A glutamate on an exposed strand was the most distinctive residue of this site on a copper-transporting ATPase, with several side chains of the starting nanobody converging on it.

Target sequence: MSERTLQVNGMTCEGCEASVSRILAAINGVEEVRASAPAGTVTVELSEDVPDEMLRAAVEGAGFSVAGD

Starting nanobody: QVQLVESGGGLVQAGGSLRLSCAASGRTDHIFGMGWFRQAPGKEREFVAAINLVRDRTYYADSVKGRFTISRDNAKNTVYLQMNSLKPEDTAVYYCAAATTYSRRLYLEERYDYWGQGTQVTVSS

The two are predicted to dock like this:
């Protein structure tokens, strides 16, 4: 298990947390998702090596932007 | 801001069946998993069954596998626990729980942040 935290812009409410969580949950290898609009973060626990680009693309596909590394 | 209401408990003879329902209301778009736990007098609350609402995967405690079935009705935000071949040791207060943080480990009690008030199930011999 590994943990990744993404800095996410554009999450303004709990509905946004649910949207990003649902998209990330569909990725194989994602075991848990913790999204916080107040903190502007999304943390995932991974059971396998999921490329950062896949996580970033999913967040951006949900309509949010990921801050640079 | 999620409310859970259990129903369907009662008294039943050993070998009988009951169907529990758990209706969720409020901010239900945030629910990623729902589960059933039970607590018998003098015992710790234990996991019974859960469903991952994103991937439609179900989980069961070994003591109930083959006898209990968890299912859902997405149109009503409701989950059911069909309990067949009931035994006196199934006697407990049954609690519905909802997880608003996504996790695949729905057998863990600490993954749930909303709980119903419980419904009594009594299985007589």
């Amino acid at each position: 298990m590994s943990e990744r935290t993404l800095q996410v812009n554009g999450m303004t409410c709990e509905g946004c947390e649910a949207s990003v969580s649902r998209i990330l949950a569909a990725i194989n290898g994602v075991e848990e998702v913790r999204a916080s609009a107040p903190a502007g973060t999304v943390t995932v626990e991974l059971s396998e090596d999921v490329p950062d680009e896949m996580l970033r693309a999913a967040v951006e596909g949900a309509g949010f932007s990921v801050a640079g590394d | 801001q999620v409310q859970l209401v259990e129903s369907g408990g009662g008294l039943v003879q050993a070998g009988g069946s009951l169907r529990l329902s758990c209706a969720a209301s409020g901010r239900t778009d945030h629910i990623f998993g729902m589960g059933w736990f039970r607590q018998a007098p003098g015992k710790e609350r234990e996991f019974v069954a859960a469903i991952n609402l994103v991937r439609d995967r179900t989980y069961y405690a070994d003591s109930v596998k083959g006898r209990f079935t968890i299912s859902r009705d997405n149109a009503k935000n409701t989950v059911y626990l069909q309990m067949n071949s009931l035994k006196p040791e199934d006697t407990a207060v049954y609690y519905c729980a909802a997880a608003t943080t996504y996790s695949r480990r729905l057998y863990l009690e600490e993954r749930y942040d909303y709980w119903g008030q419980g419904t009594q199930v009594t299985v007589s011999s």

That residue was the target's Glu32. The binder's CDR3 lay along its strand, while CDR1 and CDR2 met the neighbouring helix and loops. Numbering is sequential along each chain, not an antibody scheme. All structures and outcomes here were computed, and none was tested experimentally. Each candidate was built on, and compared with, the best design so far, the incumbent.

## Lysine at 105

The first candidate changed arginine 105 to lysine in CDR3, where the arginine formed salt bridges with the target's Glu32 and Glu45. It was predicted to associate about as readily as the incumbent, which stayed. Lysine only grazed the target's Met1 and Glu32, so positive charge near this acidic patch may have sufficed without direct pairing.

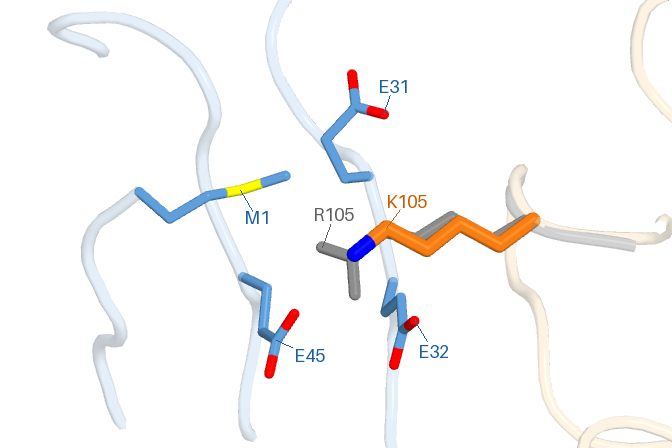
Arginine 105 (gray) to lysine (orange), with target residues Met1, Glu31, Glu32 and Glu45 in blue. Only one of the repeated predictions is pictured each time, with dashes for its possible hydrogen bonds; a bond that most other predictions lack is treated as absent in the text.

## Glycine at 103, leucine at 104

Serine 103 to glycine came with arginine 104 to leucine, both in CDR3. The serine hydrogen-bonded to target Glu32. The arginine packed and formed a salt bridge with target Glu31, paired backbones with it, and hydrogen-bonded to Val30's backbone. The pair made the modelled binder less sticky. Leucine kept the packing and backbone pairing, while glycine hardly reached the strand. Lost polar contacts at either position could have been responsible.

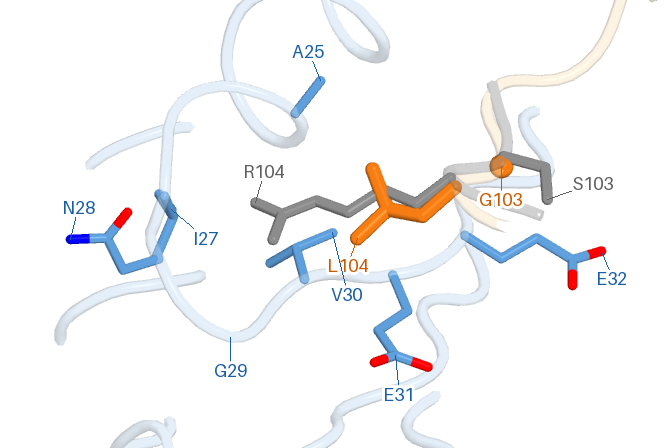
Serine 103 to glycine and arginine 104 to leucine, near target Val30, Glu31 and Glu32.

## Arginine at 102

Next came tyrosine 102 to arginine. This CDR3 tyrosine packed against the target's Ala25, Glu31, Glu32 and Val33, and shared a backbone hydrogen bond with Val33. The candidate was predicted to be a severely compromised binder. No reliable pose emerged, but a flexible, charged chain was probably a poor replacement for a ring lying between helix and strand.

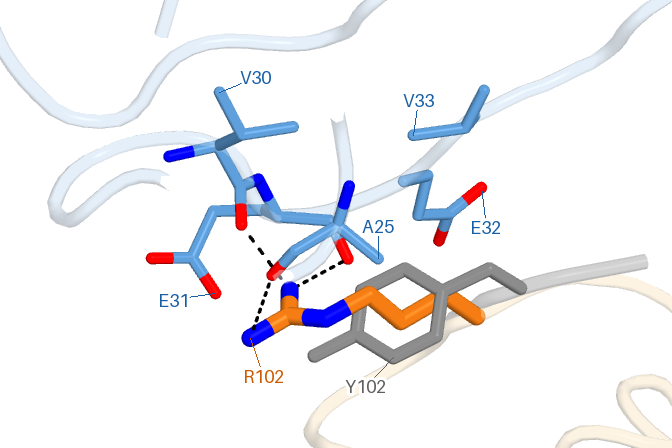
Tyrosine 102 to arginine, with target Ala25 and Val30 through Val33.

## Glycines at 103 and 104

Serine 103 to glycine and arginine 104 to glycine removed side chains that held target Glu32 and Glu31, respectively. Predicted association fell far below the incumbent's, and the binder could not be placed confidently. The leucine version had suffered less, suggesting that a side chain at 104 helped through packing or by restraining the loop.

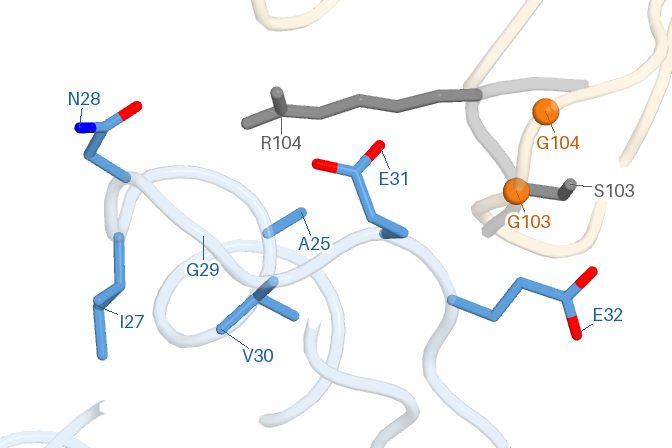
Serine 103 and arginine 104 to glycine, beside target Val30, Glu31 and Glu32.

## Leucines at 31 and 32

In CDR1, isoleucine 31 to leucine accompanied phenylalanine 32 to leucine. The isoleucine only brushed target Arg22, whereas the phenylalanine rested on Ala18, Ser21 and Arg22 of the target helix. The substitutions lowered predicted stickiness and left no trustworthy pose. Losing the ring's broad contact was a plausible cause, though neither change was tested alone.

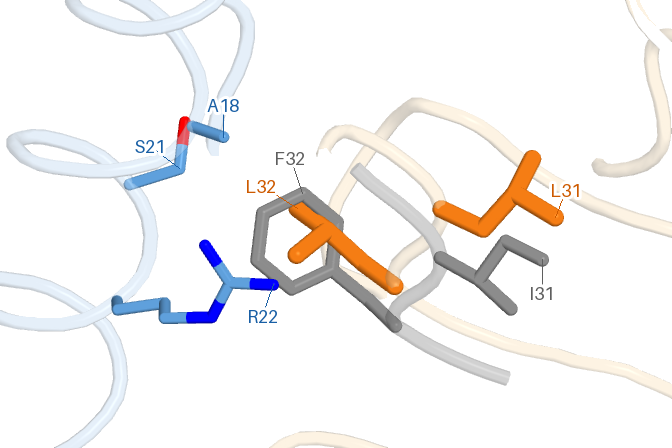
Isoleucine 31 and phenylalanine 32 to leucine, facing target Ala18, Ser21 and Arg22.

## Tryptophan at 102

Tyrosine 102 to tryptophan enlarged the ring that bridged target Ala25 and the strand. The model rated this a much poorer binder and offered no dependable pose. Aromatic character alone was apparently insufficient, perhaps because the bulkier ring fitted badly.

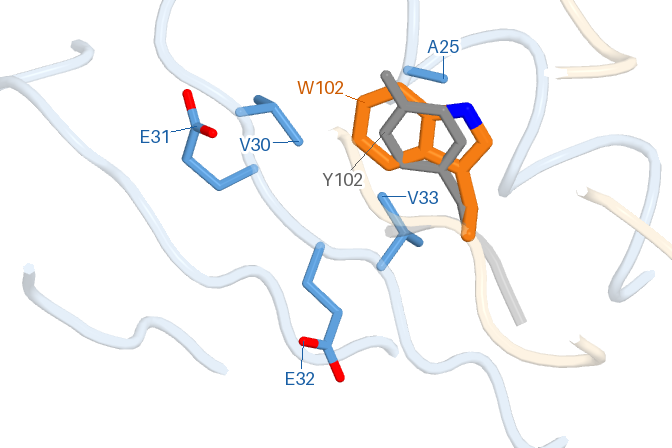
Tyrosine 102 to tryptophan, amid target Ala25, Glu31, Glu32 and Val33.

## Lysine at 111

Arginine 111 to lysine altered a CDR3 residue that packed on target Glu32 and formed a salt bridge with it. This candidate was predicted to associate more readily and became the incumbent. Lysine kept the salt bridge without the packing. The binder also lost Arg27's packing on target Glu14 and Ser103's hydrogen bond to target Glu32, so the contacts did not explain the gain.

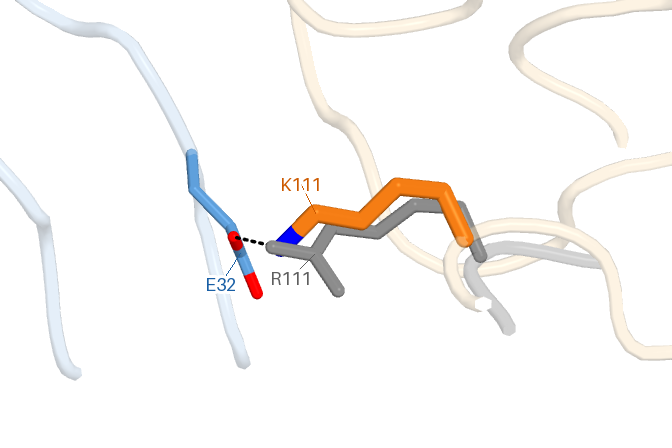
Arginine 111 to lysine, next to target Glu32.

## Leucine at 105

With Lys111 carried forward, arginine 105 to leucine replaced a residue whose salt bridge now went only to target Glu45. The substitution left the binder less sticky in the prediction. Leucine merely skimmed target Met1 and Glu31 and, unlike lysine earlier, offered the acidic surface no countercharge, which probably accounted for the difference.

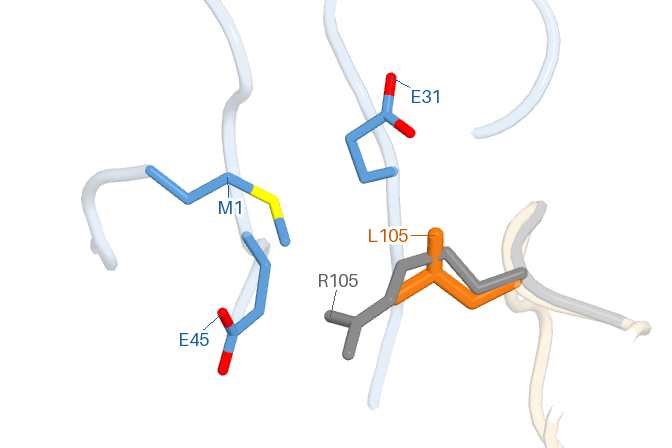
Arginine 105 to leucine, with target Met1, Glu31 and Glu45.

## Tyrosine at 104

Arginine 104 to tyrosine replaced a side chain that engaged target Glu31 and, in this incumbent, the backbones of Ile27 and Val30. The candidate was modelled as a weaker binder. Tyrosine retained packing and backbone pairing with Glu31, and the binder's Ser103 regained its bond to Glu32. That apparently could not offset a ring that replaced none of arginine's polar side-chain contacts.

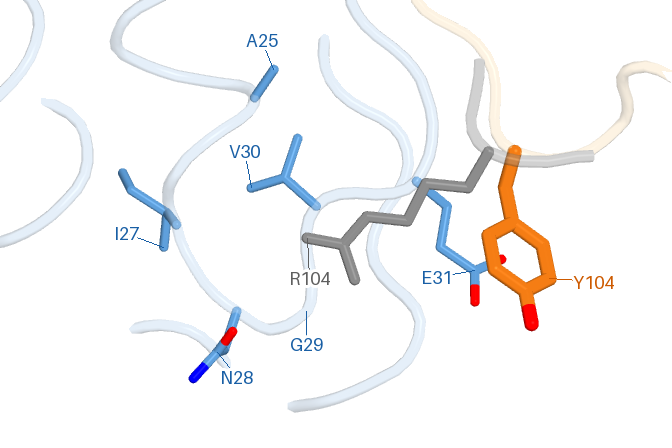
Arginine 104 to tyrosine, along the target stretch from Ile27 to Glu31.

## Aspartate at 31, glutamine at 104

Isoleucine 31 to aspartate, at the fringe of target Arg22, was combined with arginine 104 to glutamine, opposite target Glu31. The variant was expected to associate less readily. Aspartate still scarcely met Arg22. Glutamine kept the packing and backbone pairing and traded the salt bridge for a hydrogen bond, but lost the target's Ile27 and Val30. Either substitution might have caused the decline.

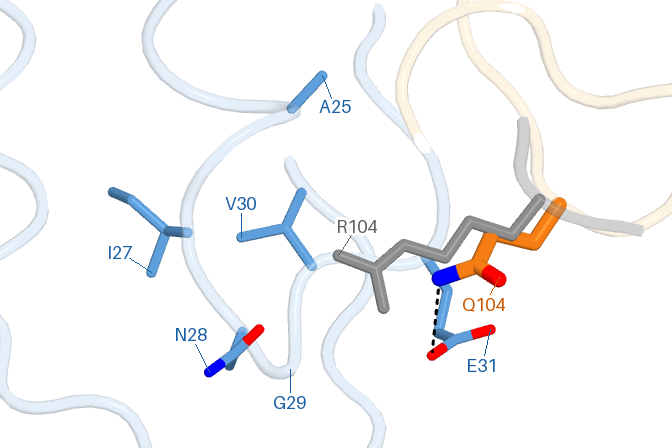
Arginine 104 to glutamine, near target Ile27, Val30 and Glu31.

## Histidine at 102

Tyrosine 102 to histidine put a smaller, more polar ring against target Ala25 and Glu31 through Val33. Computed stickiness dropped sharply, with no convincing pose. Histidine may have covered too little of the surface that tyrosine filled.

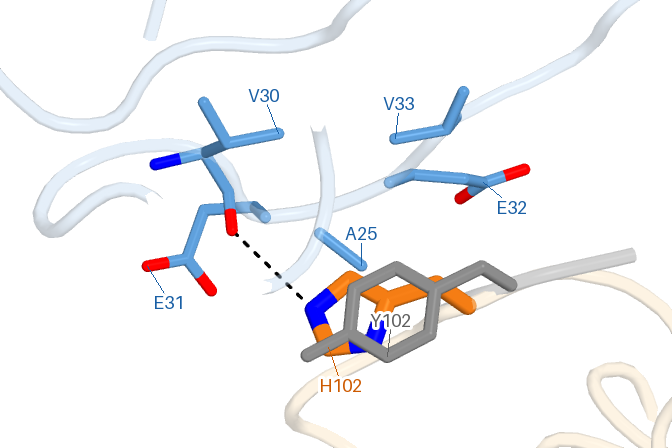
Tyrosine 102 to histidine, with target Ala25, Glu31, Glu32 and Val33.

## Aspartate at 102

Tyrosine 102 to aspartate swapped the ring between the target's helix and strand for a short acid. The prediction was a badly compromised binder. Aspartate touched target Glu32 and Val33 and hydrogen-bonded to the latter's backbone, but lost Ala25 and Glu31. The pose shifted, pulling the binder's His30 off target Ala18 and rearranging the contacts of its Arg55. Lost packing and repulsion from the glutamates probably both contributed.

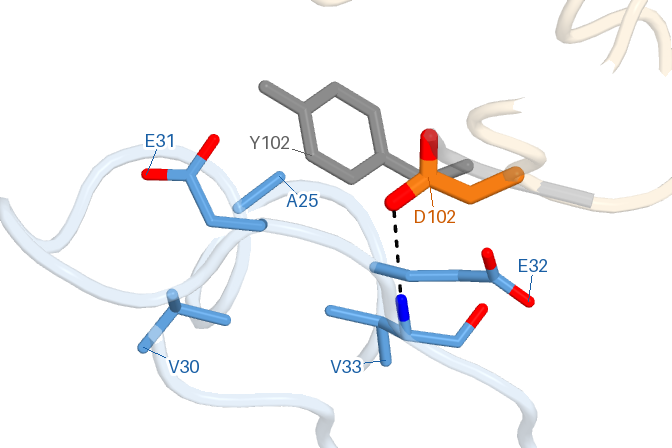
Tyrosine 102 to aspartate, near target Ala25, Glu31, Glu32 and Val33.

## Valine at 105

Arginine 105 to valine removed the salt-bridge partner of target Glu45. The candidate was predicted to associate far less readily, and valine made no lasting contact. As with leucine, the missing charge was a likely cause, and valine's short, branched shape may have deepened the loss.

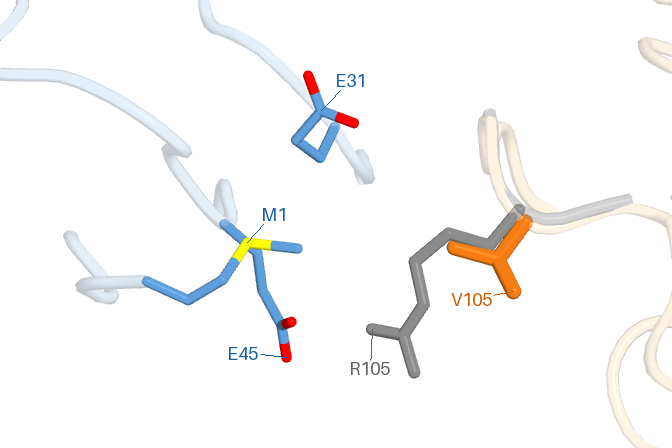
Arginine 105 to valine, with target Met1, Glu31 and Glu45.

## Isoleucine at 101, glutamine at 102

Threonine 101 to isoleucine changed a CDR3 residue packed on target Arg34, while tyrosine 102 to glutamine removed the ring on target Ala25 and the strand. Together they made the modelled binder far less sticky, and its pose was uncertain. Given the earlier results, losing tyrosine could have been enough, leaving isoleucine's effect unknown.

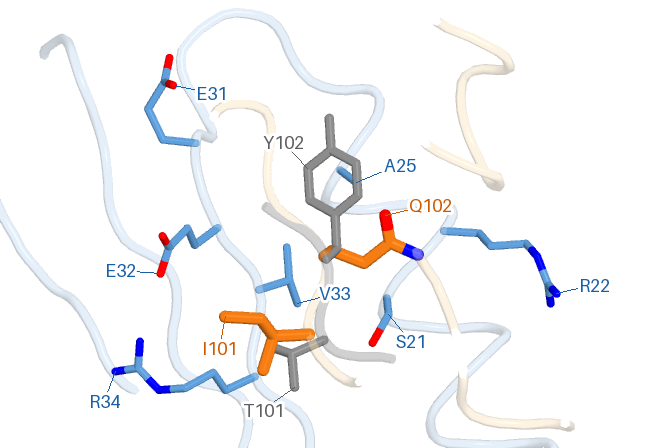
Threonine 101 to isoleucine and tyrosine 102 to glutamine, by target Ala25 and Glu31 through Arg34.

## Asparagine at 102

Tyrosine 102 to asparagine placed a small, neutral amide where the ring had met target Ala25 and Val33. It was computed to be a far weaker binder, without a reliable pose. This suggested that aspartate's trouble had gone beyond charge to the missing ring.

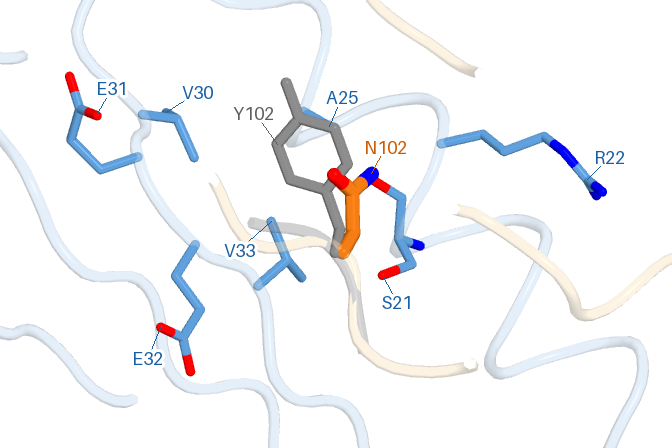
Tyrosine 102 to asparagine, among target Ser21, Ala25 and Val30 through Val33.

## Tryptophan at 102 with Lys111

Tyrosine 102 to tryptophan was tried again at the target's helix–strand junction, now on the Lys111 incumbent. Predicted association was much poorer. Tryptophan packed on target Ala25, Val30, Glu31 and Glu32 and kept the backbone bond to Val33. However, the binder's Asp29 and Phe32 lost target Arg22, and its His30 lost Ala18. Accommodating the larger ring seemed to loosen CDR1 from the helix.

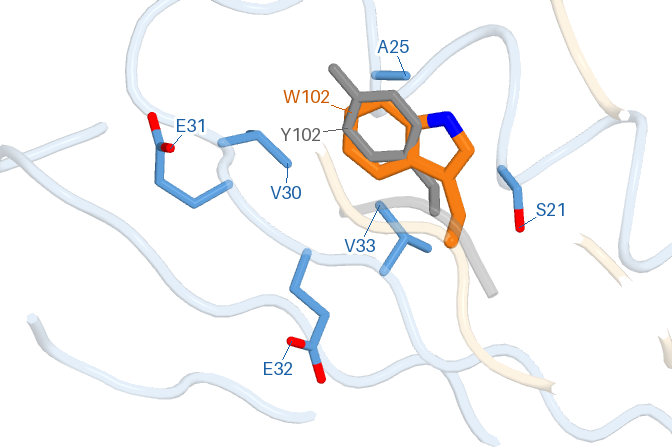
Tyrosine 102 to tryptophan, with target Ser21, Ala25 and Val30 through Val33.

## Tryptophan at 29, valine at 34

Aspartate 29 to tryptophan came with methionine 34 to valine, both in CDR1. The aspartate's backbone hydrogen-bonded to target Arg22, and the methionine had no consistent target contact. The pair raised predicted stickiness, and both were carried forward. Tryptophan kept the backbone bond and valine stayed off the target, so the contacts gave no explanation. Removing an acid near target Glu14, or repacking beneath the loop, might have helped.

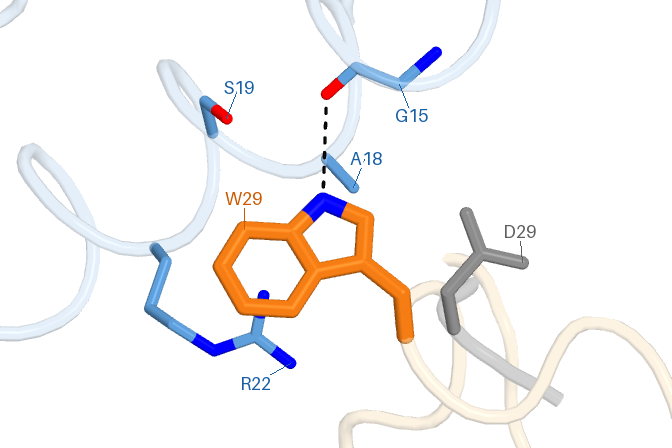
Aspartate 29 to tryptophan, beside target Gly15, Ala18, Ser19 and Arg22.

## Threonine at 104

Arginine 104 to threonine shortened the residue that held target Glu31 and bonded to Val30's backbone. The candidate was predicted to be an improved binder and became the incumbent. Threonine kept the packing and backbone pairing, and hydrogen-bonded to both the side chain and backbone of Glu31. The binder's Arg55 also gained a bond to the backbone of target Ile27. A compact hydroxyl-bearing residue seemingly replaced the salt bridge in a way that earlier substitutions, made on other backgrounds, had not.

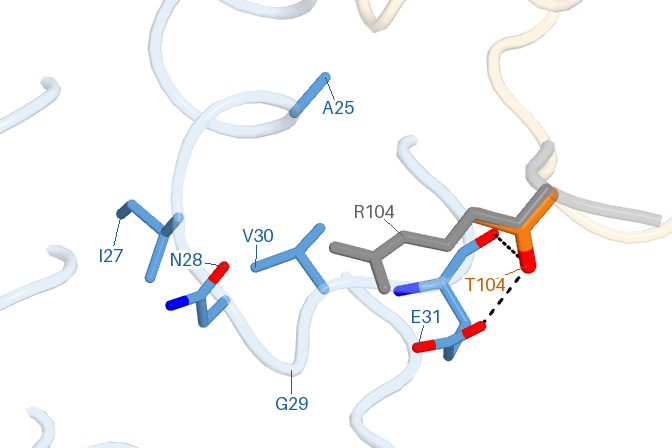
Arginine 104 to threonine, along the target stretch from Ile27 to Glu31.

## What the predictions favored

The best design carried Trp29, Val34, Thr104 and Lys111. It was predicted to bind far better than the start, with a confidently modelled interface.

Final sequence: QVQLVESGGGLVQAGGSLRLSCAASGRTWHIFGVGWFRQAPGKEREFVAAINLVRDRTYYADSVKGRFTISRDNAKNTVYLQMNSLKPEDTAVYYCAAATTYSTRLYLEEKYDYWGQGTQVTVSS

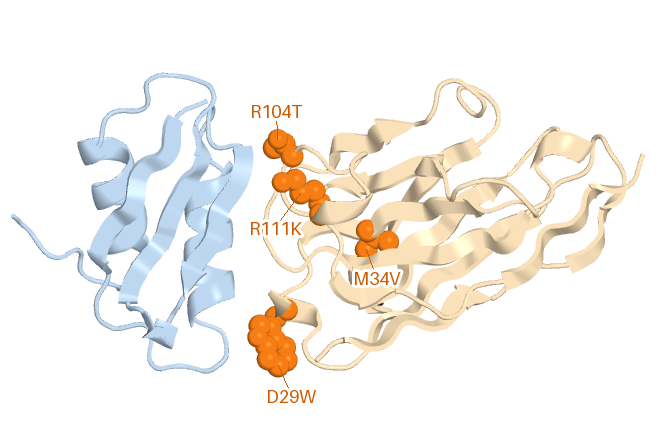
The final complex, with the target pale blue, the binder pale orange and the substituted side chains as orange spheres.

Above all, the predictions favored tyrosine at binder position 102, spanning target Ala25 and the strand while pairing backbones with Val33. Position 104 continued that pairing at target Glu31, where threonine's close hydrogen bonds did best. Positive residues suited the acidic patch: arginine or lysine at 105, near target Glu32 and Glu45, and preferably lysine at 111, against Glu32.

On the helix side, the favored design kept the binder's Phe32 on target Ala18, Ser21 and Arg22, with Val54 and Arg55 of CDR2 at Ala25. Its Arg27 and Trp29 met target Glu14, although Trp29 was never tested apart from Val34.

The predictions argued against larger, smaller or charged replacements for the binder's Tyr102, aliphatic residues at 105, tyrosine at 104, glycines across 103 and 104, and leucines together at 31 and 32.